# Minibinder design against a terminase small subunit

The target is the terminase small subunit from Pseudomonadota.

Target sequence: MNNLTPKQEKFCQLYIELSNASEAYRKVYNVENMKSSTVNRKASELLDNGMITARINELRANHKQRHNITIDNLLGELEEARTIAKEKGNANAMINATMGKAKMLGFDKPVMETKEEKDFKEFAQWLNEIDLGIYKQ

Starting binder sequence: SKEEKAKRLQKKLEDLADKMSDAIDEAAREMRKTDNHKGPYEKLAKIAKDILKQTEEIIKEVDPDSPLGKDARKFKKFLENLIKRLEQLIAQ

Computed backbone of the complex, before any changes:
Amino acid sequence: MNNLTPKQEKFCQLYIELSNASEAYRKVYNVENMKSSTVNRKASELLDNGMITARINELRANHKQRHNITIDNLLGELEEARTIAKEKGNANAMINATMGKAKMLGFDKPVMETKEEKDFKEFAQWLNEIDLGIYKQ
Amino acid sequence: SKEEKAKRLQKKLEDLADKMSDAIDEAAREMRKTDNHKGPYEKLAKIAKDILKQTEEIIKEVDPDSPLGKDARKFKKFLENLIKRLEQLIAQ
């Protein structure tokens, strides 16, 4: 059962979308006369609330489930394309479908979406953060 | 004959693409059963390495300017990138 206030529910939904507690707090609560440090502390205090944490976890699980269903549908379409290519003896099309499956599962090269380029080592770490935040959109 | 060799090599490349696709499907199923994905990644990488070795043998025999030669090199590059990515995921 979800007994959150409307503002608390909105905070949870925005937190999942933004991946930033302080930014979610600013969009839900009046922060006109608050220092950034106060906003950060207040947002952190919400995340210490067990009902807030439980709702966030529920929303994450629901999102993960919907993502998995979407991936399964796309893998099915790629398998249909691969089967048709196999029947026609089209090796290139079979390879393309196989590569597509790997891409859908994240086994291919990282997909880059960047505001700023960095050296290779820092770049890999940045991609991991973007993959957790951006590809959920 | 040249025609018989080309048919054999094409069939072999198709079989390798099948094996790779089946391995990817199996890895996806295994990853849904467990939160620890290292085992599935390791198994998939092992299969991909075996398939890469066989793909390299096809490349040695094929006319490099033929469509089949181009397809084999494309598949090789995909396998190399896949293995590299899997090894990164295993190391996490």

All structures and changes in binding described here are computed predictions, not measurements.

## Helix 3 and the far end of helix 1

Q: The starting binder is the current lead. What happens when its helix 3 receives F78A and L82F?

A: The predicted interaction is about the same, so the lead stays. The starting binder has no reliable placement on the target. In this variant, A78 touches the target's M99, and F82 lies against M99 and A102. One ring is removed and another added a helical turn away, so the effects may cancel.

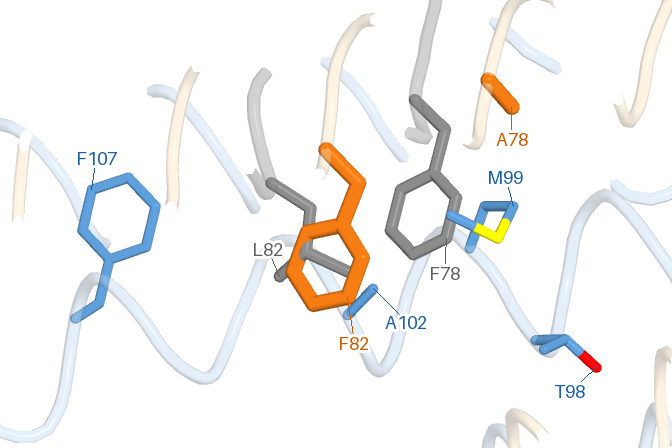
Binder substitutions F78A and L82F with target residues T98, M99, A102 and F107; in the close-ups, old side chains are gray, new ones orange and target residues blue. These views use one predicted model apiece and draw its polar contacts as dashes; the text goes by what most predictions agree on, which may be fewer bonds.

Q: How does the binder fare with R32Y in helix 1 and F78I in helix 3?

A: It comes out behind in the prediction. A positive charge gives way to an aromatic ring, and a ring to a smaller, branched side chain. The model cannot place this variant with confidence, so contacts offer no explanation.

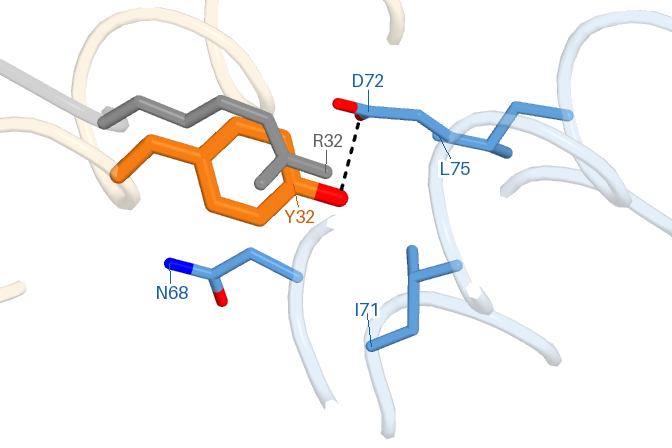
R32Y with the target's N68, I71, D72 and L75.

Q: What do Q10F, A28Y and R32N, all in helix 1, do together?

A: The modelled interaction gets weaker. Two rings are added and a charge is removed, but the docking remains uncertain. Aromatic bulk generally pays only when it finds a surface that fits it.

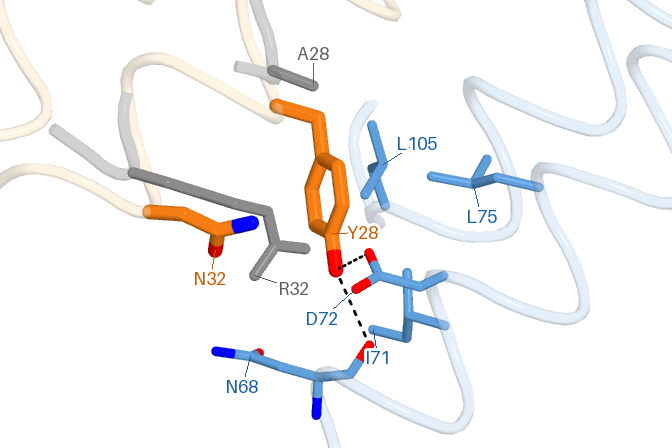
A28Y and R32N with the target's N68, I71, D72, L75 and L105.

Q: What about E14R and A28F in helix 1, with Y41M in helix 2?

A: This variant underperforms in silico, again without a dependable pose. Both variants with a ring at position 28 trail the lead, although the accompanying charge changes and other substitutions could equally be responsible.

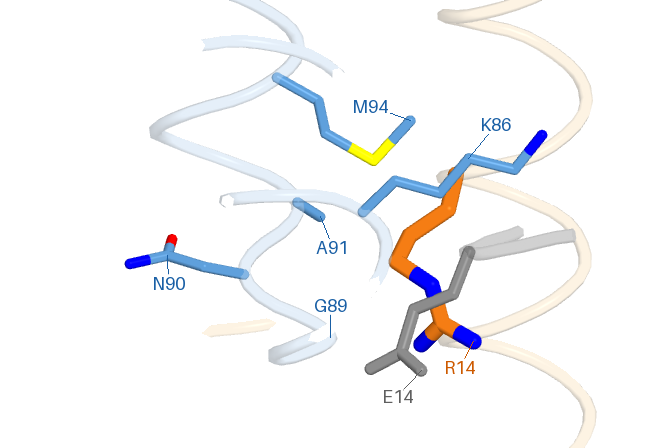
E14R with the target's K86, G89, N90, A91 and M94.

## The near end of helix 3

Q: What is the effect of K74A alone?

A: Predicted binding weakens. Alanine removes both the lysine's charged tip and its long hydrocarbon stem. The loss belongs to this substitution, but without a trustworthy complex it cannot be traced to either feature.

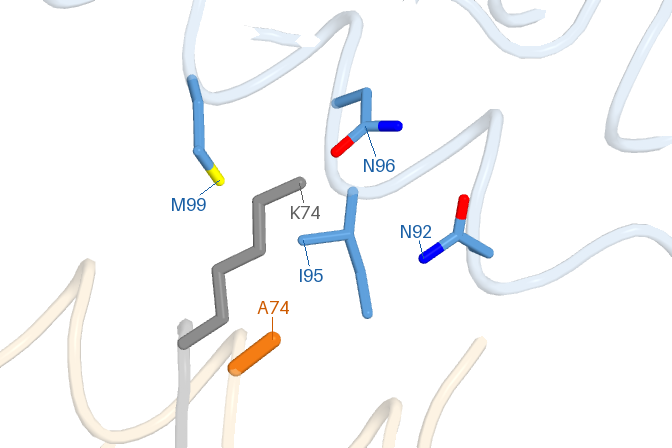
K74A with the target's N92, I95, N96 and M99.

Q: And D71N, one turn earlier in the same helix?

A: It falls behind the current lead in the prediction. Asparagine keeps nearly the shape of aspartate while dropping its negative charge. Neither binder docks convincingly, so the reason is unclear.

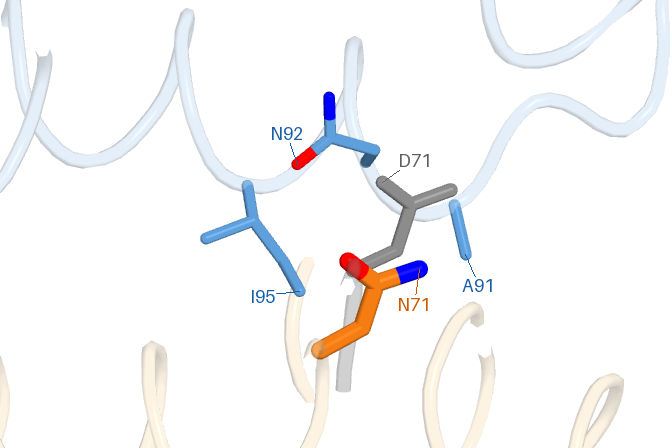
D71N with the target's A91, N92 and I95.

## Along helix 1 and its neighbouring helices

Q: Suppose two acidic residues of helix 1 become hydrophobic, through E14L and D25F. What follows?

A: The modelled interaction is weaker. The extra nonpolar surface does not settle the binder into a defined position, and the contributions of the two substitutions cannot be separated.

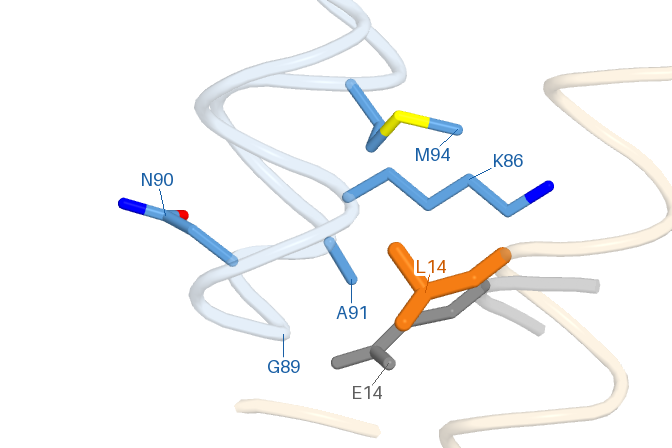
E14L with the target's K86, G89, N90, A91 and M94.

Q: How does R32Q perform by itself?

A: It underperforms in silico. Glutamine is still long and polar but carries no charge. Every replacement of R32 so far has lost ground, and this isolated one suggests that the arginine is useful, though no reliable contacts show how.

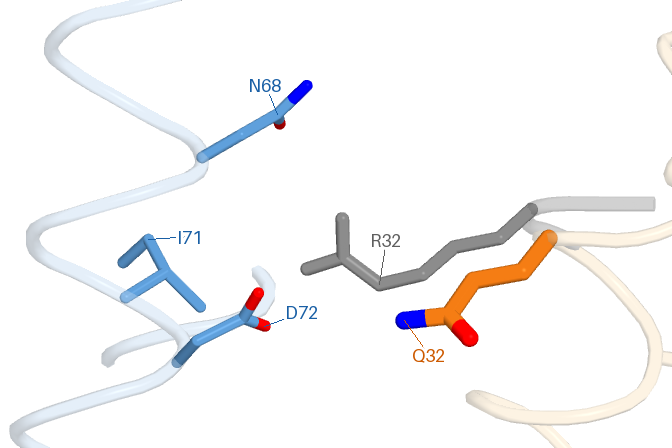
R32Q with the target's N68, I71 and D72.

Q: What happens when R32Y is paired with L44F in helix 2?

A: The pair comes out behind in the prediction, with its placement unresolved. This fits a preference for arginine at position 32 and leaves the effect of the larger side chain at 44 unknown.

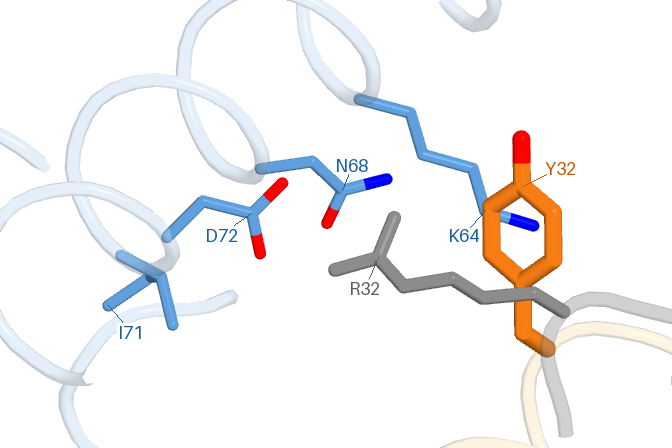
R32Y with the target's K64, N68, I71 and D72.

Q: Where do L13Y and M20K in helix 1, plus Y41Q in helix 2, leave the design?

A: Its computed interaction is weaker than the lead's. All three positions become more polar, which could disturb packing within the binder or against the target. The uncertain pose cannot distinguish these possibilities.

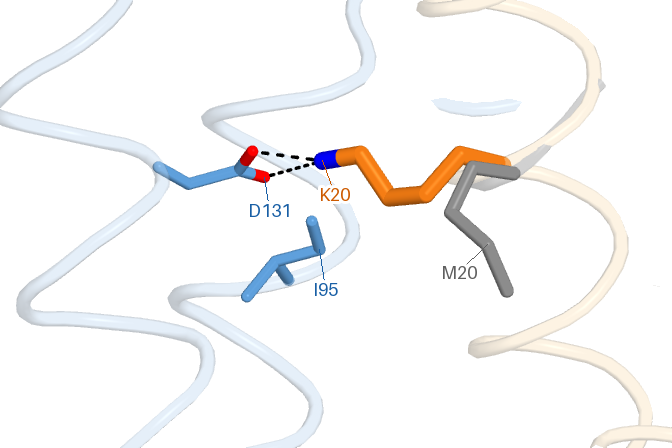
M20K with the target's I95 and D131, the old binder overlaid on the new pose.

Q: What comes of the conservative helix 1 pair E14D and D25N?

A: The variant trails in silico. One acid is shortened and another neutralized. Aspartate also favors helices less than glutamate does, a possible cost, but there is no credible interface to inspect.

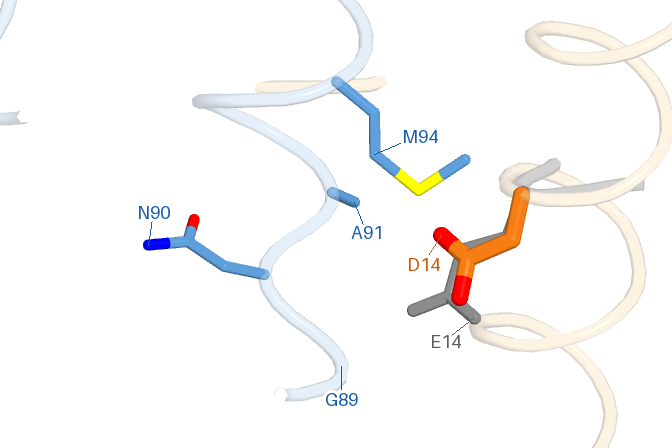
E14D with the target's G89, N90, A91 and M94.

Q: How do L13Q and I24V, also in helix 1, compare with the current lead?

A: They weaken the modelled interaction. Glutamine makes position 13 polar, and valine shortens position 24 by one carbon. Lost hydrophobic surface may matter, although the docking is too doubtful to confirm it.

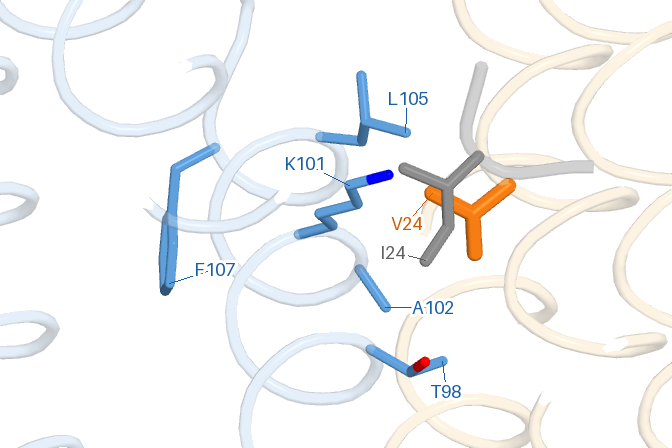
I24V with the target's T98, K101, A102, L105 and F107.

Q: What if helix 3 takes K74Q, F75W and L82F?

A: The prediction is essentially level, and the lead is retained. A charge is removed and two hydrophobic side chains grow, without yielding a secure pose. Both variants containing L82F roughly tie with the lead, which hints that a ring is tolerated there.

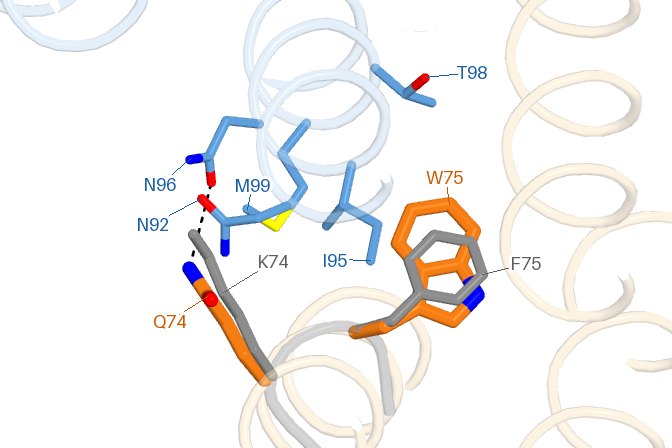
K74Q and F75W with the target's N92, I95, N96, T98 and M99.

## The face of helix 1

Q: What is the outcome of L13I, D25E and M31I?

A: Together they underperform in silico. Each keeps its chemical class, but the acid lengthens and the two isoleucines branch close to the backbone. Shape or helix stability may be involved; the unsettled pose leaves this open.

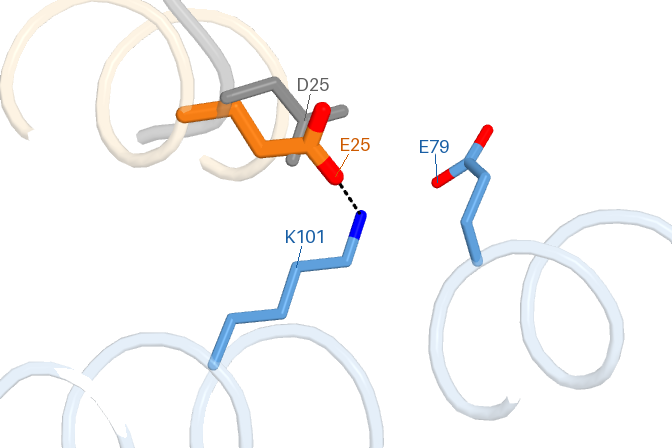
D25E with the target's E79 and K101.

Q: How does the binder respond to D18Y and M31S?

A: The modelled interaction gets weaker. An acid becomes aromatic, and a long nonpolar side chain becomes small and polar. With no well-defined docking, neither change can be singled out.

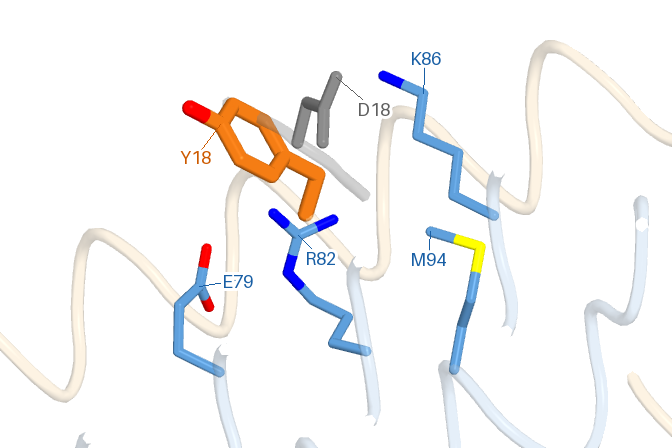
D18Y with the target's E79, R82, K86 and M94.

Q: What happens with E14M and D18E in helix 1, combined with D71N in helix 3?

A: This variant comes out ahead in the prediction and becomes the current lead, carrying all three substitutions forward. Where the starting binder had no dependable contacts, M14 now rests against the target's K86, G89, A91 and M94. E18 packs along the target's R82 and K86 and forms salt bridges with both, while N71 touches the target's N92.

Flexible methionine plausibly suits this largely nonpolar patch, and glutamate reaches farther than aspartate toward the positive charges. Hydrophobicity at 14 is no guarantee, since the variant containing E14L fell behind. D71N alone was also unfavorable, which points toward the helix 1 changes, but neither of those is tested separately.

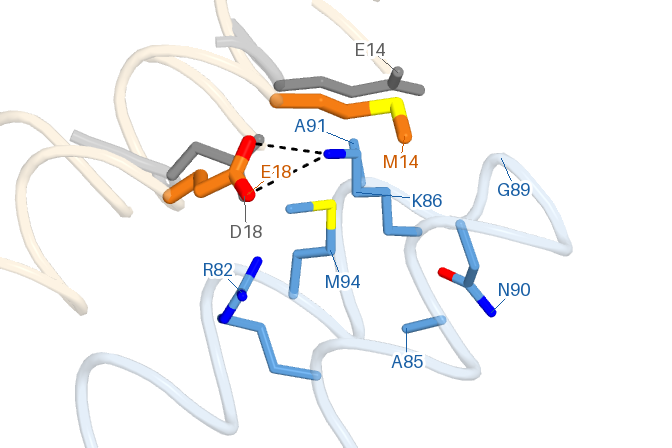
E14M and D18E with the target's R82, A85, K86, G89, N90, A91 and M94.

## Helix 1 and the surface around the target's L105

Q: On this lead, what does I24L do?

A: The modelled interaction gets much stronger, and the variant takes over as the current lead. I24 lay against the target's K101 and A102. L24 keeps those contacts and also reaches the target's L105 and F107.

The two side chains have the same atoms, but leucine branches one carbon farther from the backbone. That shape appears to put its bulk where the hydrophobic patch can receive it. This reading also fits the earlier setback with the shorter valine, though that came alongside L13Q.

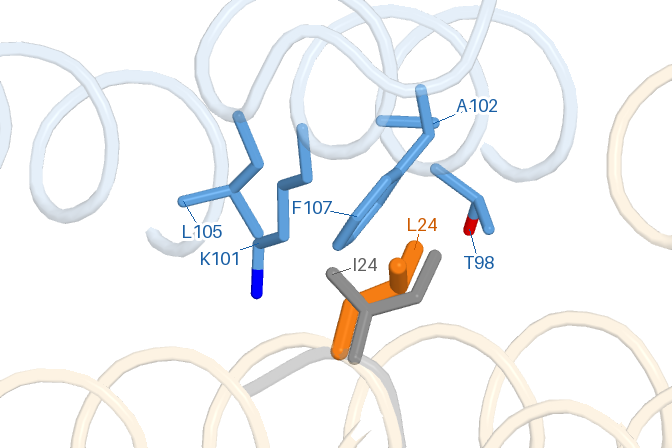
I24L with the target's T98, K101, A102, L105 and F107.

Q: What results from adding A17I and A28R in helix 1?

A: The pair outperforms the current lead in silico, and both substitutions are kept. A17 made a backbone hydrogen bond to the target's T98, whereas I17 packs against the target's A91, M94 and I95. A28 touched only the target's L105. R28 lies along the target's I71, L75 and L105, hydrogen-bonds to N68, including its backbone, and forms a salt bridge with D72.

Arginine seems suited to this boundary because its stem covers nonpolar residues while its tip meets polar ones. The rings tried earlier at 28 could not supply that charge. Elsewhere, the binder's S21 gains a hydrogen bond to the target's E79, its K74 shifts from the target's M99 to I95, and its L13 loses contact with that same I95. The gain cannot be assigned to either substitution alone.

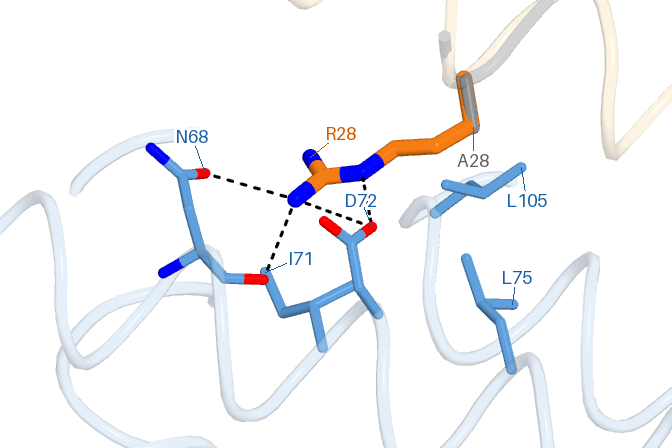
A28R with the target's N68, I71, D72, L75 and L105.

Q: What does L24S do to this design?

A: Predicted binding becomes far weaker, so the lead keeps L24. Leucine was seated against the target's A102, L105 and F107, while serine only grazes K101, A102 and L105. The small polar side chain probably leaves the hydrophobic patch poorly filled.

The effect spreads. The binder's E18 stops packing against the target's R82, and its S21 loses the hydrogen bond to the target's E79. The binder's R28 gains a salt bridge with the target's D108, its M31 meets the target's L105, and its D22 moves away from the like charge of the target's E79. These changes evidently do not compensate.

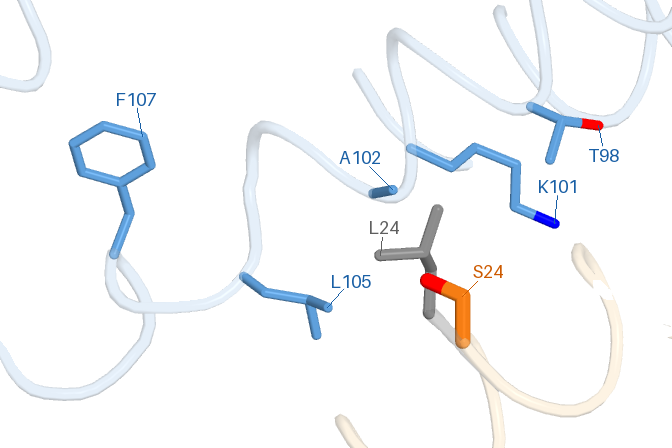
L24S with the target's T98, K101, A102, L105 and F107.

## The whole interface

The best design overall carries E14M, A17I, D18E, I24L, A28R and D71N. It comes out far ahead of the starting binder in the prediction, with a confidently modelled interface.

Final sequence: SKEEKAKRLQKKLMDLIEKMSDALDEARREMRKTDNHKGPYEKLAKIAKDILKQTEEIIKEVDPDSPLGKNARKFKKFLENLIKRLEQLIAQ

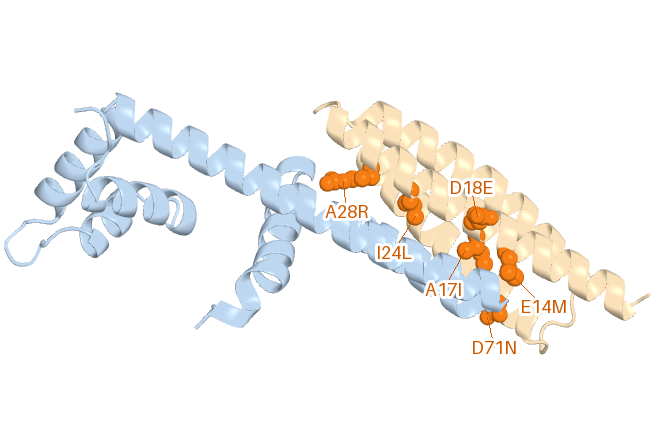
The final complex, with the target pale blue, the binder pale orange and side chains that differ from the start shown as orange spheres.

## What this target wants from a binder

The predictions favor a well-fitted hydrophobic center. The clearest evidence is at binder position 24, where leucine against the target's A102, L105 and F107 does far better than isoleucine or serine. The binder's M31, Y41, L44, L82, L86 and L89 also gather around the target's F107. The nonpolar strip continues with binder F78 against target T98, M99 and A102, and with binder M14, I17 and F75 over the patch formed by target A91, M94 and I95.

Around this center, the models favor long side chains with complementary charge or hydrogen bonding. Binder E18 meets target R82 and K86, while binder R28 and R32 pair with target D72. Binder K74 hydrogen-bonds to target N92 and N96, and binder R85 to the backbone of target K109 and P110. Small, polar S21 on the binder links to target E79, R82 and K101. Support for the choices at 14, 17, 18 and 28 comes only from combined substitutions.

The predictions argue against a small polar residue at binder position 24, replacing R32 or trimming K74 to alanine. Variants with rings at 18, 25 or 28 also trail, though always with other changes present. Further negative charge near the target's E79 looks unpromising, because the binder's D22 and D25 already sit close to it, with D25 offset by a salt bridge to the target's K101.